Nanobody recognition of a glyoxalase

The target was a glyoxalase, or possibly one domain of it. Its binding site lay across beta strands and adjoining loops, mixing aromatic, aliphatic and charged side chains.

Target sequence: MTDVSLITYTVTDLAAAKRFFGELIGAEPYADMPGYVGYRSGEIEIGLVPNAAKSEPDALPYWTVRDIAASVHALVDAGGTIVQEIRDVGYGLLVASVQDPNGAIVGLRQPPG

Starting nanobody: QVQLQESGGGLVQAGGSLRLSCAASGNPEGLLVMGWYRQAPGKEREFVAAIHWLGRTFYADSVKGRFTISRDNAKNTVYLQMNSLKPEDTAVYYCASGSPTYWGQGTQVTVSS

Residues are numbered sequentially along each chain, without an antibody scheme, and all changes were to the nanobody. Every structure and binding effect here, however plausible, was computed rather than measured.

The first step combined p.Glu29Leu, p.Gly30Tyr and p.Arg56Tyr, and computed binding went down. In the binder, Glu29 had formed a salt bridge with target Arg40, Gly30 had lacked a steady partner, and Arg56 had hydrogen-bonded to target Asn51 and the Pro50 backbone. The variant could not be placed reliably, so the cause was uncertain. The starting design was kept.

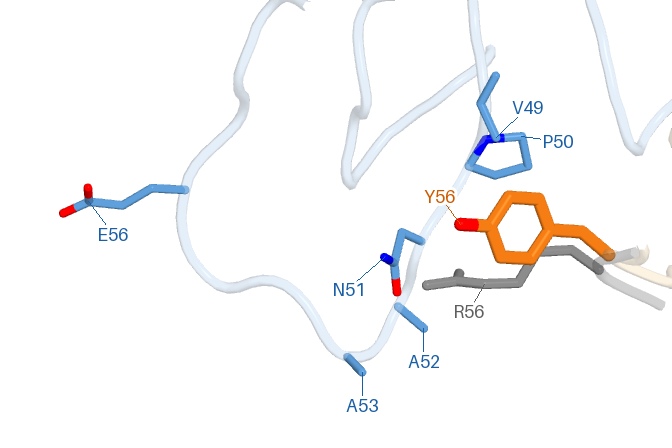
The p.Arg56Tyr change near target Val49, Pro50 and Asn51, with the old side chain gray, the new one orange and target residues blue. In every panel, a dashed line is a polar contact in that particular model; the text follows the consensus of the predictions, so the two can differ.

With p.Arg56Glu, p.Phe58Val and p.Gly98Pro, the design came out behind in the prediction, its position unresolved. Binder Phe58 had rested on target Pro34, Gly35 and Pro50, a surface valine might cover poorly. Binder Gly98 had shared a backbone hydrogen bond with target Asp32, which proline, rigid and lacking an amide hydrogen, could disturb.

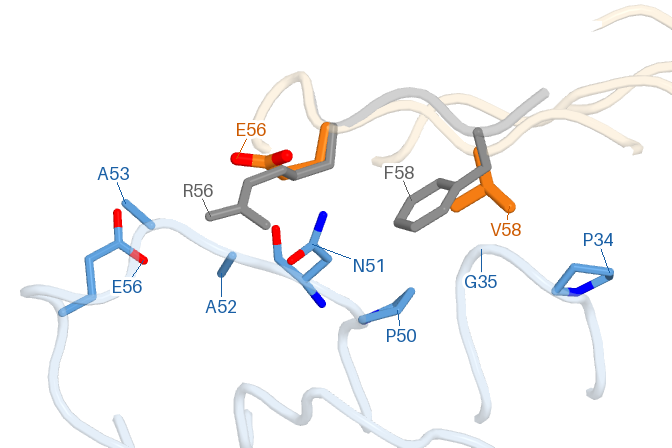
The p.Phe58Val and p.Arg56Glu changes beside target Pro34, Gly35, Pro50 and Asn51.

Next came p.Trp53Phe, p.Leu54Gly and p.Ser99Pro, and computed binding fell sharply. Binder Trp53 had nestled among target Leu6, Tyr36, Tyr62, Val89 and Val95, while binder Leu54 only grazed the surface and Ser99 lay against target Ala31 and Asp32. No dependable complex emerged, but a smaller ring may have underfilled the hydrophobic patch.

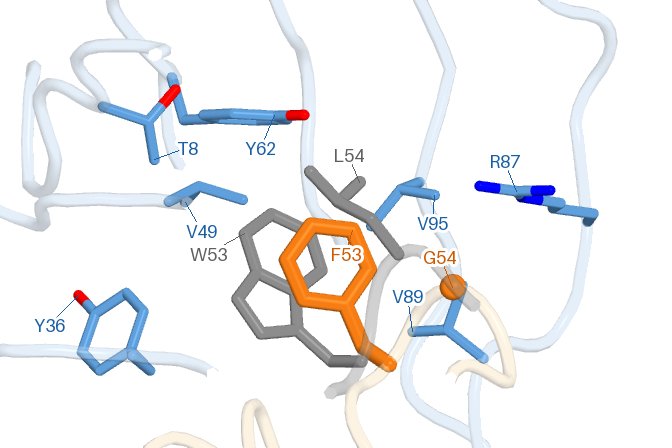
The p.Trp53Phe and p.Leu54Gly changes with target Tyr36, Tyr62, Arg87, Val89 and Val95.

The changes p.Pro28Ile, p.Leu31Ile and p.Val33Ala lowered computed binding. Binder Pro28 and Leu31 had both leaned on target Tyr91, and binder Val33 on target Met33, Gly35 and Tyr36. Alanine may have been too small for the latter spot, though the new contacts could not be established.

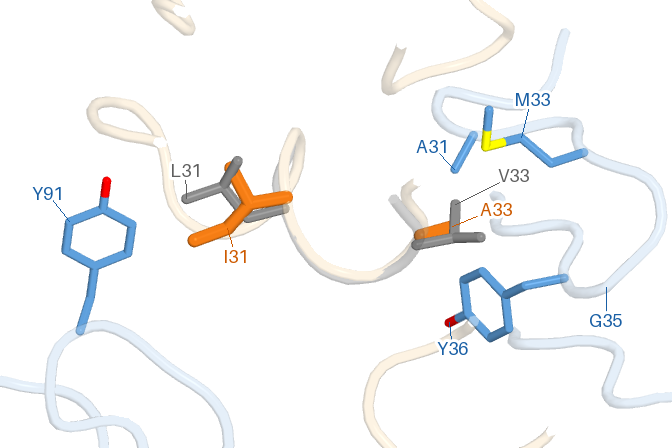
The p.Val33Ala and p.Leu31Ile changes near target Met33, Gly35, Tyr36 and Tyr91.

A design carrying p.Leu31Phe, p.Trp53Arg and p.Gly98Lys came out far behind in the prediction and had no clear placement. It altered the binder's contacts with target Tyr91 and Asp32, and put a charge where tryptophan had met the hydrophobic patch. Burying that charge would probably be costly.

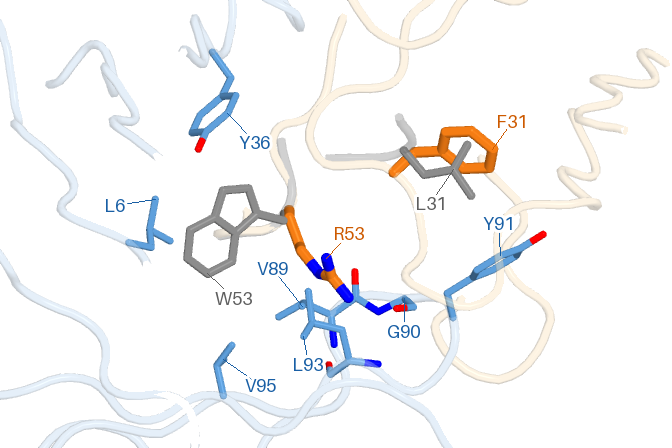
The p.Trp53Arg and p.Leu31Phe changes, with the variant laid onto the earlier pose, near target Leu6, Tyr36, Val89 and Tyr91.

After p.Pro28Ala, p.Phe58Leu and p.Gly98Ala, computed binding went down. The binder gave up rings that had met target Tyr91 and Pro112 on one side, and Pro34 and Pro50 on the other. Its docking was uncertain, but even a methyl group might have crowded the backbone approach to target Asp32.

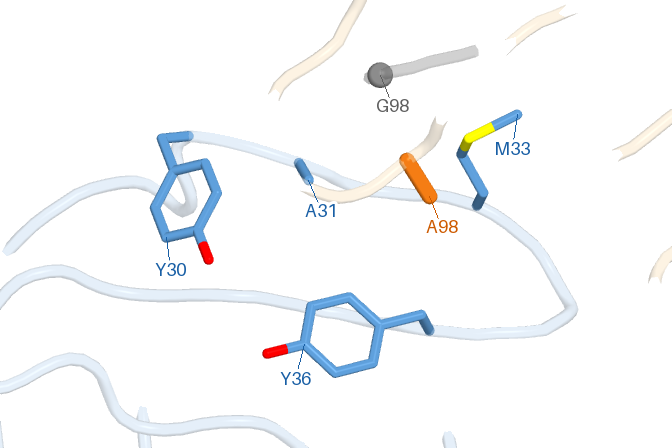
The p.Gly98Ala change beside target Tyr30, Ala31, Met33 and Tyr36.

The combination of p.Gly35Ala, p.Phe58Val and p.Gly98His came out behind in the prediction, without a trustworthy pose. Binder Gly35 had only brushed target Met33. The other changes again removed the ring beside target Pro50 and the glycine beside target Asp32, suggesting that one or both mattered. The starting design remained the best so far.

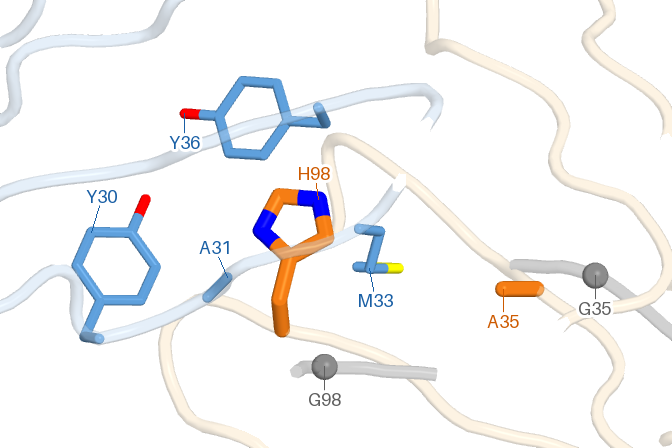
The p.Gly98His and p.Gly35Ala changes near target Tyr30, Ala31, Met33 and Tyr36.

The following step brought together p.Glu29Leu, p.Gly30Tyr and p.Leu32Arg, and computed binding went up. Binder Leu32 had touched target Tyr36, whereas Arg32 formed a salt bridge with target Glu45 and lay along target Tyr30, despite the like charge of target Arg109 nearby. Binder Leu29 gave up the Arg40 salt bridge but no longer set an acid beside Glu45, and it joined the new tyrosine against target Tyr30. Elsewhere, binder Trp53 gained a hydrogen bond to target Tyr36, and binder Pro28 lost its contacts.

Since the same leucine and tyrosine had fared poorly in the first step, the difference probably lay in adding Arg32, retaining Arg56, or both. All three changes were carried forward.

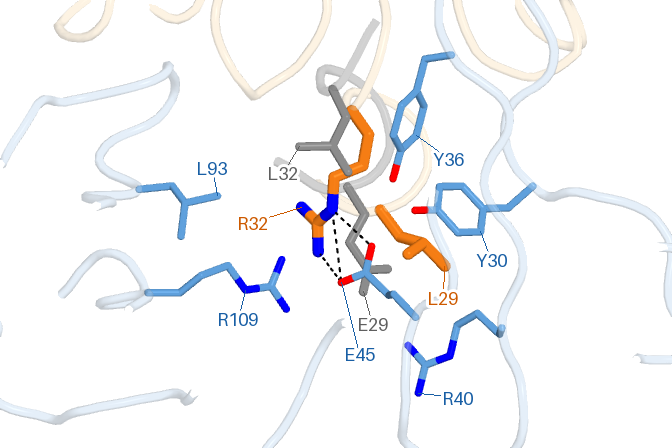
The p.Leu32Arg and p.Glu29Leu changes among target Tyr30, Tyr36, Arg40, Glu45 and Arg109.

On that background, p.Tyr30Asp, p.Leu54Arg and p.Pro100Leu sent computed binding steeply down. The binder lost its ring against target Tyr30 and its proline against target Met33. Its Leu54 had made a backbone hydrogen bond to target Arg87, which an arginine might repel, although no reliable structure was available to show this.

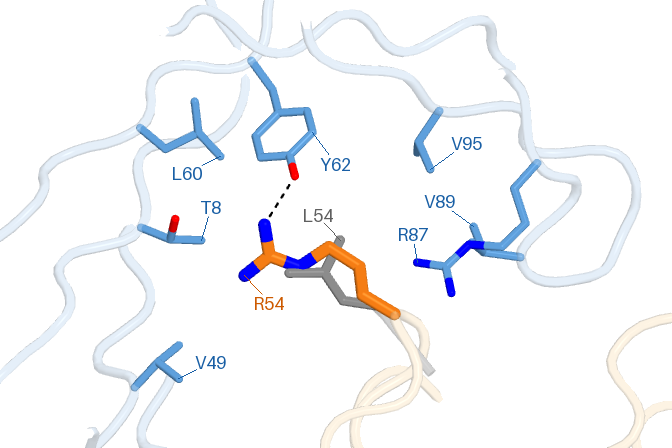
The p.Leu54Arg change near target Val49, Tyr62 and Arg87.

With p.Met34Val, p.Trp53Val and p.Leu54Gln, the design came out behind in the prediction. The nanobody shifted, and its Val53 merely skimmed target Leu93 and Arg109 instead of filling the tryptophan's site. Binder Gln54 traded target Arg87 for hydrogen bonds to target Ser5 and Arg109, while binder Val34 lost methionine's faint contacts. The polar gains apparently could not replace the lost packing.

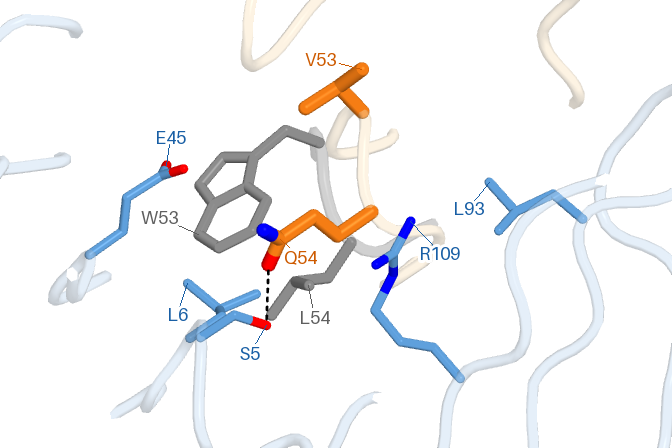
The p.Trp53Val and p.Leu54Gln changes, with the old binder laid onto the new pose, near target Ser5, Leu6, Leu93 and Arg109.

The step with p.Pro28Ile, p.His52Asn and p.Arg56Tyr raised computed binding greatly. Binder Ile28 recovered the packing on target Tyr91 and Pro112 that proline had lost. Binder Asn52 kept histidine's contact with target Tyr36 and added a hydrogen bond to the target's Gly35 backbone. Binder Arg56 had by now only grazed the target, and Tyr56 settled on target Val49, as did binder Leu54.

These gains seemingly outweighed hydrogen bonds lost from binder Arg71 and Ser99, though no single change could be credited. Ile28 and Tyr56 had each appeared in a losing combination, so context evidently mattered. This became the best design so far.

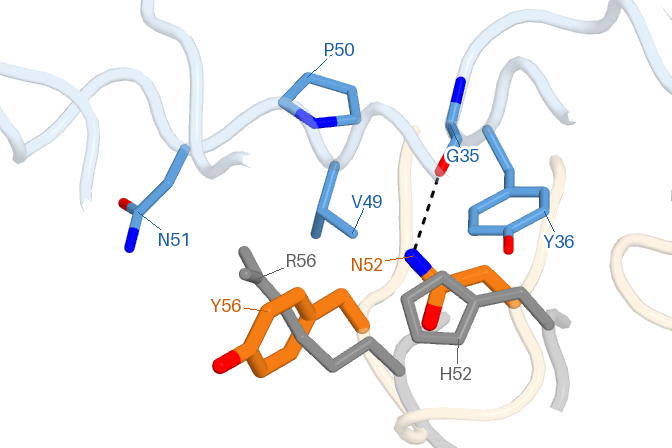
The p.Arg56Tyr and p.His52Asn changes beside target Gly35, Tyr36, Val49 and Pro50.

Computed binding dropped heavily with p.Val33Leu, p.Asn52Asp and p.Ser99Asp, and the complex was poorly defined. Leucine may have fitted less well than valine against target Met33 and Tyr36. Binder Asp52 lacked asparagine's side-chain donor, possibly needed for the target's Gly35 backbone, and binder Asp99 brought an acid where serine had skirted target Asp32.

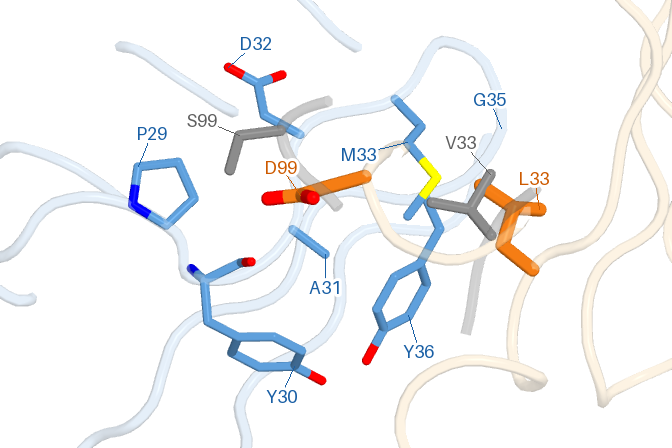
The p.Val33Leu and p.Ser99Asp changes near target Ala31, Asp32, Met33 and Tyr36.

Adding p.Leu31Phe, p.Met34Ile and p.Thr57Ala to the best design so far put it ahead in the prediction. Binder Phe31 lay on target Tyr91 as leucine had, perhaps with a better ring-to-ring fit, suggesting that the earlier loss with Phe31 owed more to its companions. Binder Ile34, like methionine, scarcely reached target Met33, and position 57 still had no steady partner. Binder Ser99 regained a hydrogen bond to the target's Pro29 backbone. The contacts explained the gain only partly, and all three changes were kept.

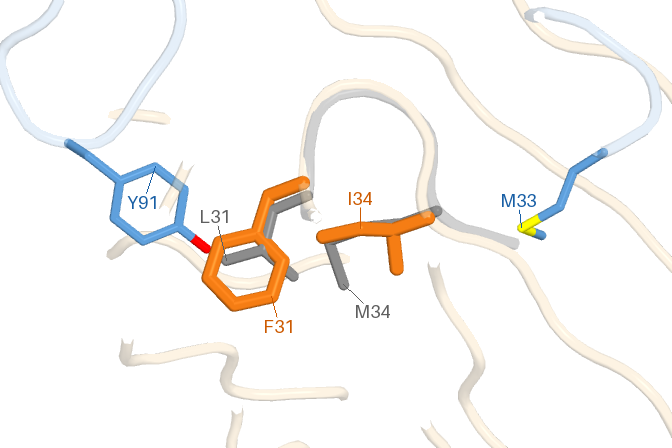
The p.Leu31Phe and p.Met34Ile changes beside target Met33 and Tyr91.

The set p.Phe31Tyr, p.Ala50Ile and p.Ser97Glu came out well behind in the prediction, with no credible docking. It added a hydroxyl to the ring facing target Tyr91 and enlarged two small binder residues at the fringe of target Met33. Crowding or a buried charge may have been responsible.

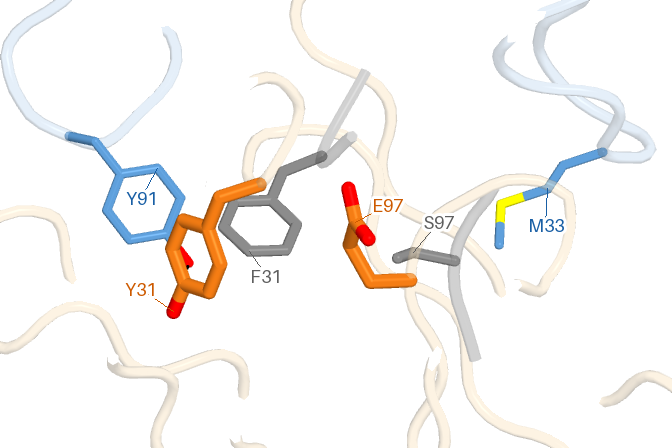
The p.Phe31Tyr and p.Ser97Glu changes near target Met33 and Tyr91.

With p.Ile34Phe, p.Ala50Ile and p.Trp53Leu, computed binding went far down. Binder positions 34 and 50, both lightly touching target Met33, grew bulkier, while leucine offered neither tryptophan's broad face nor its hydrogen bond to target Tyr36. Either effect could have contributed, but the binding geometry was unresolved.

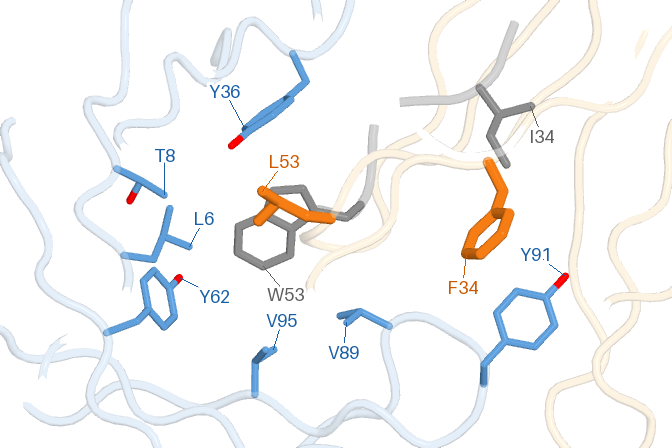
The p.Trp53Leu and p.Ile34Phe changes with target Leu6, Tyr36, Tyr62, Val89 and Tyr91.

The changes p.Arg32Asp, p.Ala50Val and p.Ala96Tyr left the design far behind in the prediction. Binder Asp32 lost arginine's salt bridge with target Glu45 and its packing on target Tyr30 and Tyr36, only brushing target Tyr91. Binder Leu29 also lost hold of target Tyr30 and Glu45. Binder Val50 and Tyr96 pressed on target Met33 more closely than the alanines had, but this apparently did not offset the charge reversal.

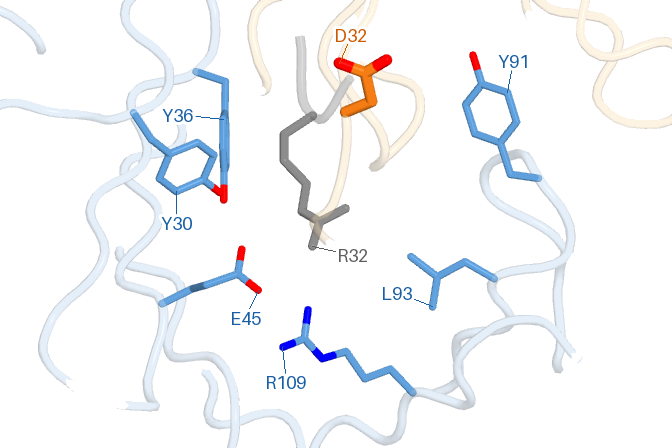
The p.Arg32Asp change with target Tyr30, Tyr36, Glu45, Tyr91 and Arg109.

The best design overall carried p.Pro28Ile, p.Glu29Leu, p.Gly30Tyr, p.Leu31Phe, p.Leu32Arg, p.Met34Ile, p.His52Asn, p.Arg56Tyr and p.Thr57Ala. It came out far ahead of the start in the prediction, with a confidently modelled interface in which binder Tyr56 now packed against and hydrogen-bonded to target Glu56.

Final nanobody: QVQLQESGGGLVQAGGSLRLSCAASGNILYFRVIGWYRQAPGKEREFVAAINWLGYAFYADSVKGRFTISRDNAKNTVYLQMNSLKPEDTAVYYCASGSPTYWGQGTQVTVSS

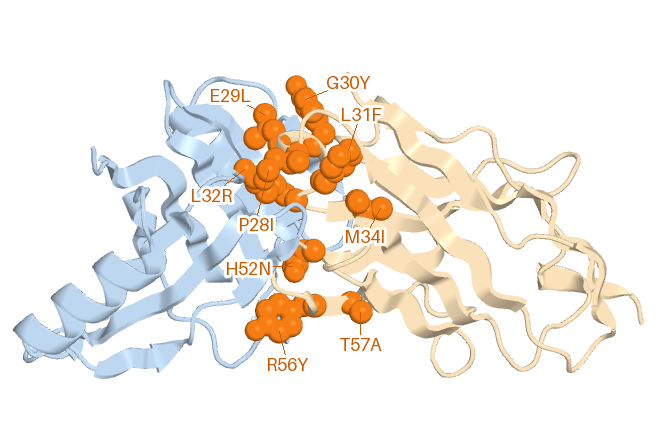
The whole final complex, with the target pale blue, the binder pale orange and side chains differing from the start as orange spheres.

Although no change was tested alone, the predictions favored a binder with tryptophan at 53 for the patch around target Tyr36 and Tyr62, and arginine at 32 for target Glu45. They favored hydrophobic residues at binder 28 and 31 against target Tyr91, and leucine at 29 with tyrosine at 30 against target Tyr30. The binder's Val33, Asn52, Leu54, Tyr56 and Phe58 covered the target surface from Met33 to Tyr36 and around Val49, while its Gly98 paired with the target's Asp32 backbone. The predictions disfavored combinations that replaced binder Trp53 or Gly98, shrank Phe58, enlarged Ala50, or put acids at binder positions 30, 32, 52, 56, 97 or 99.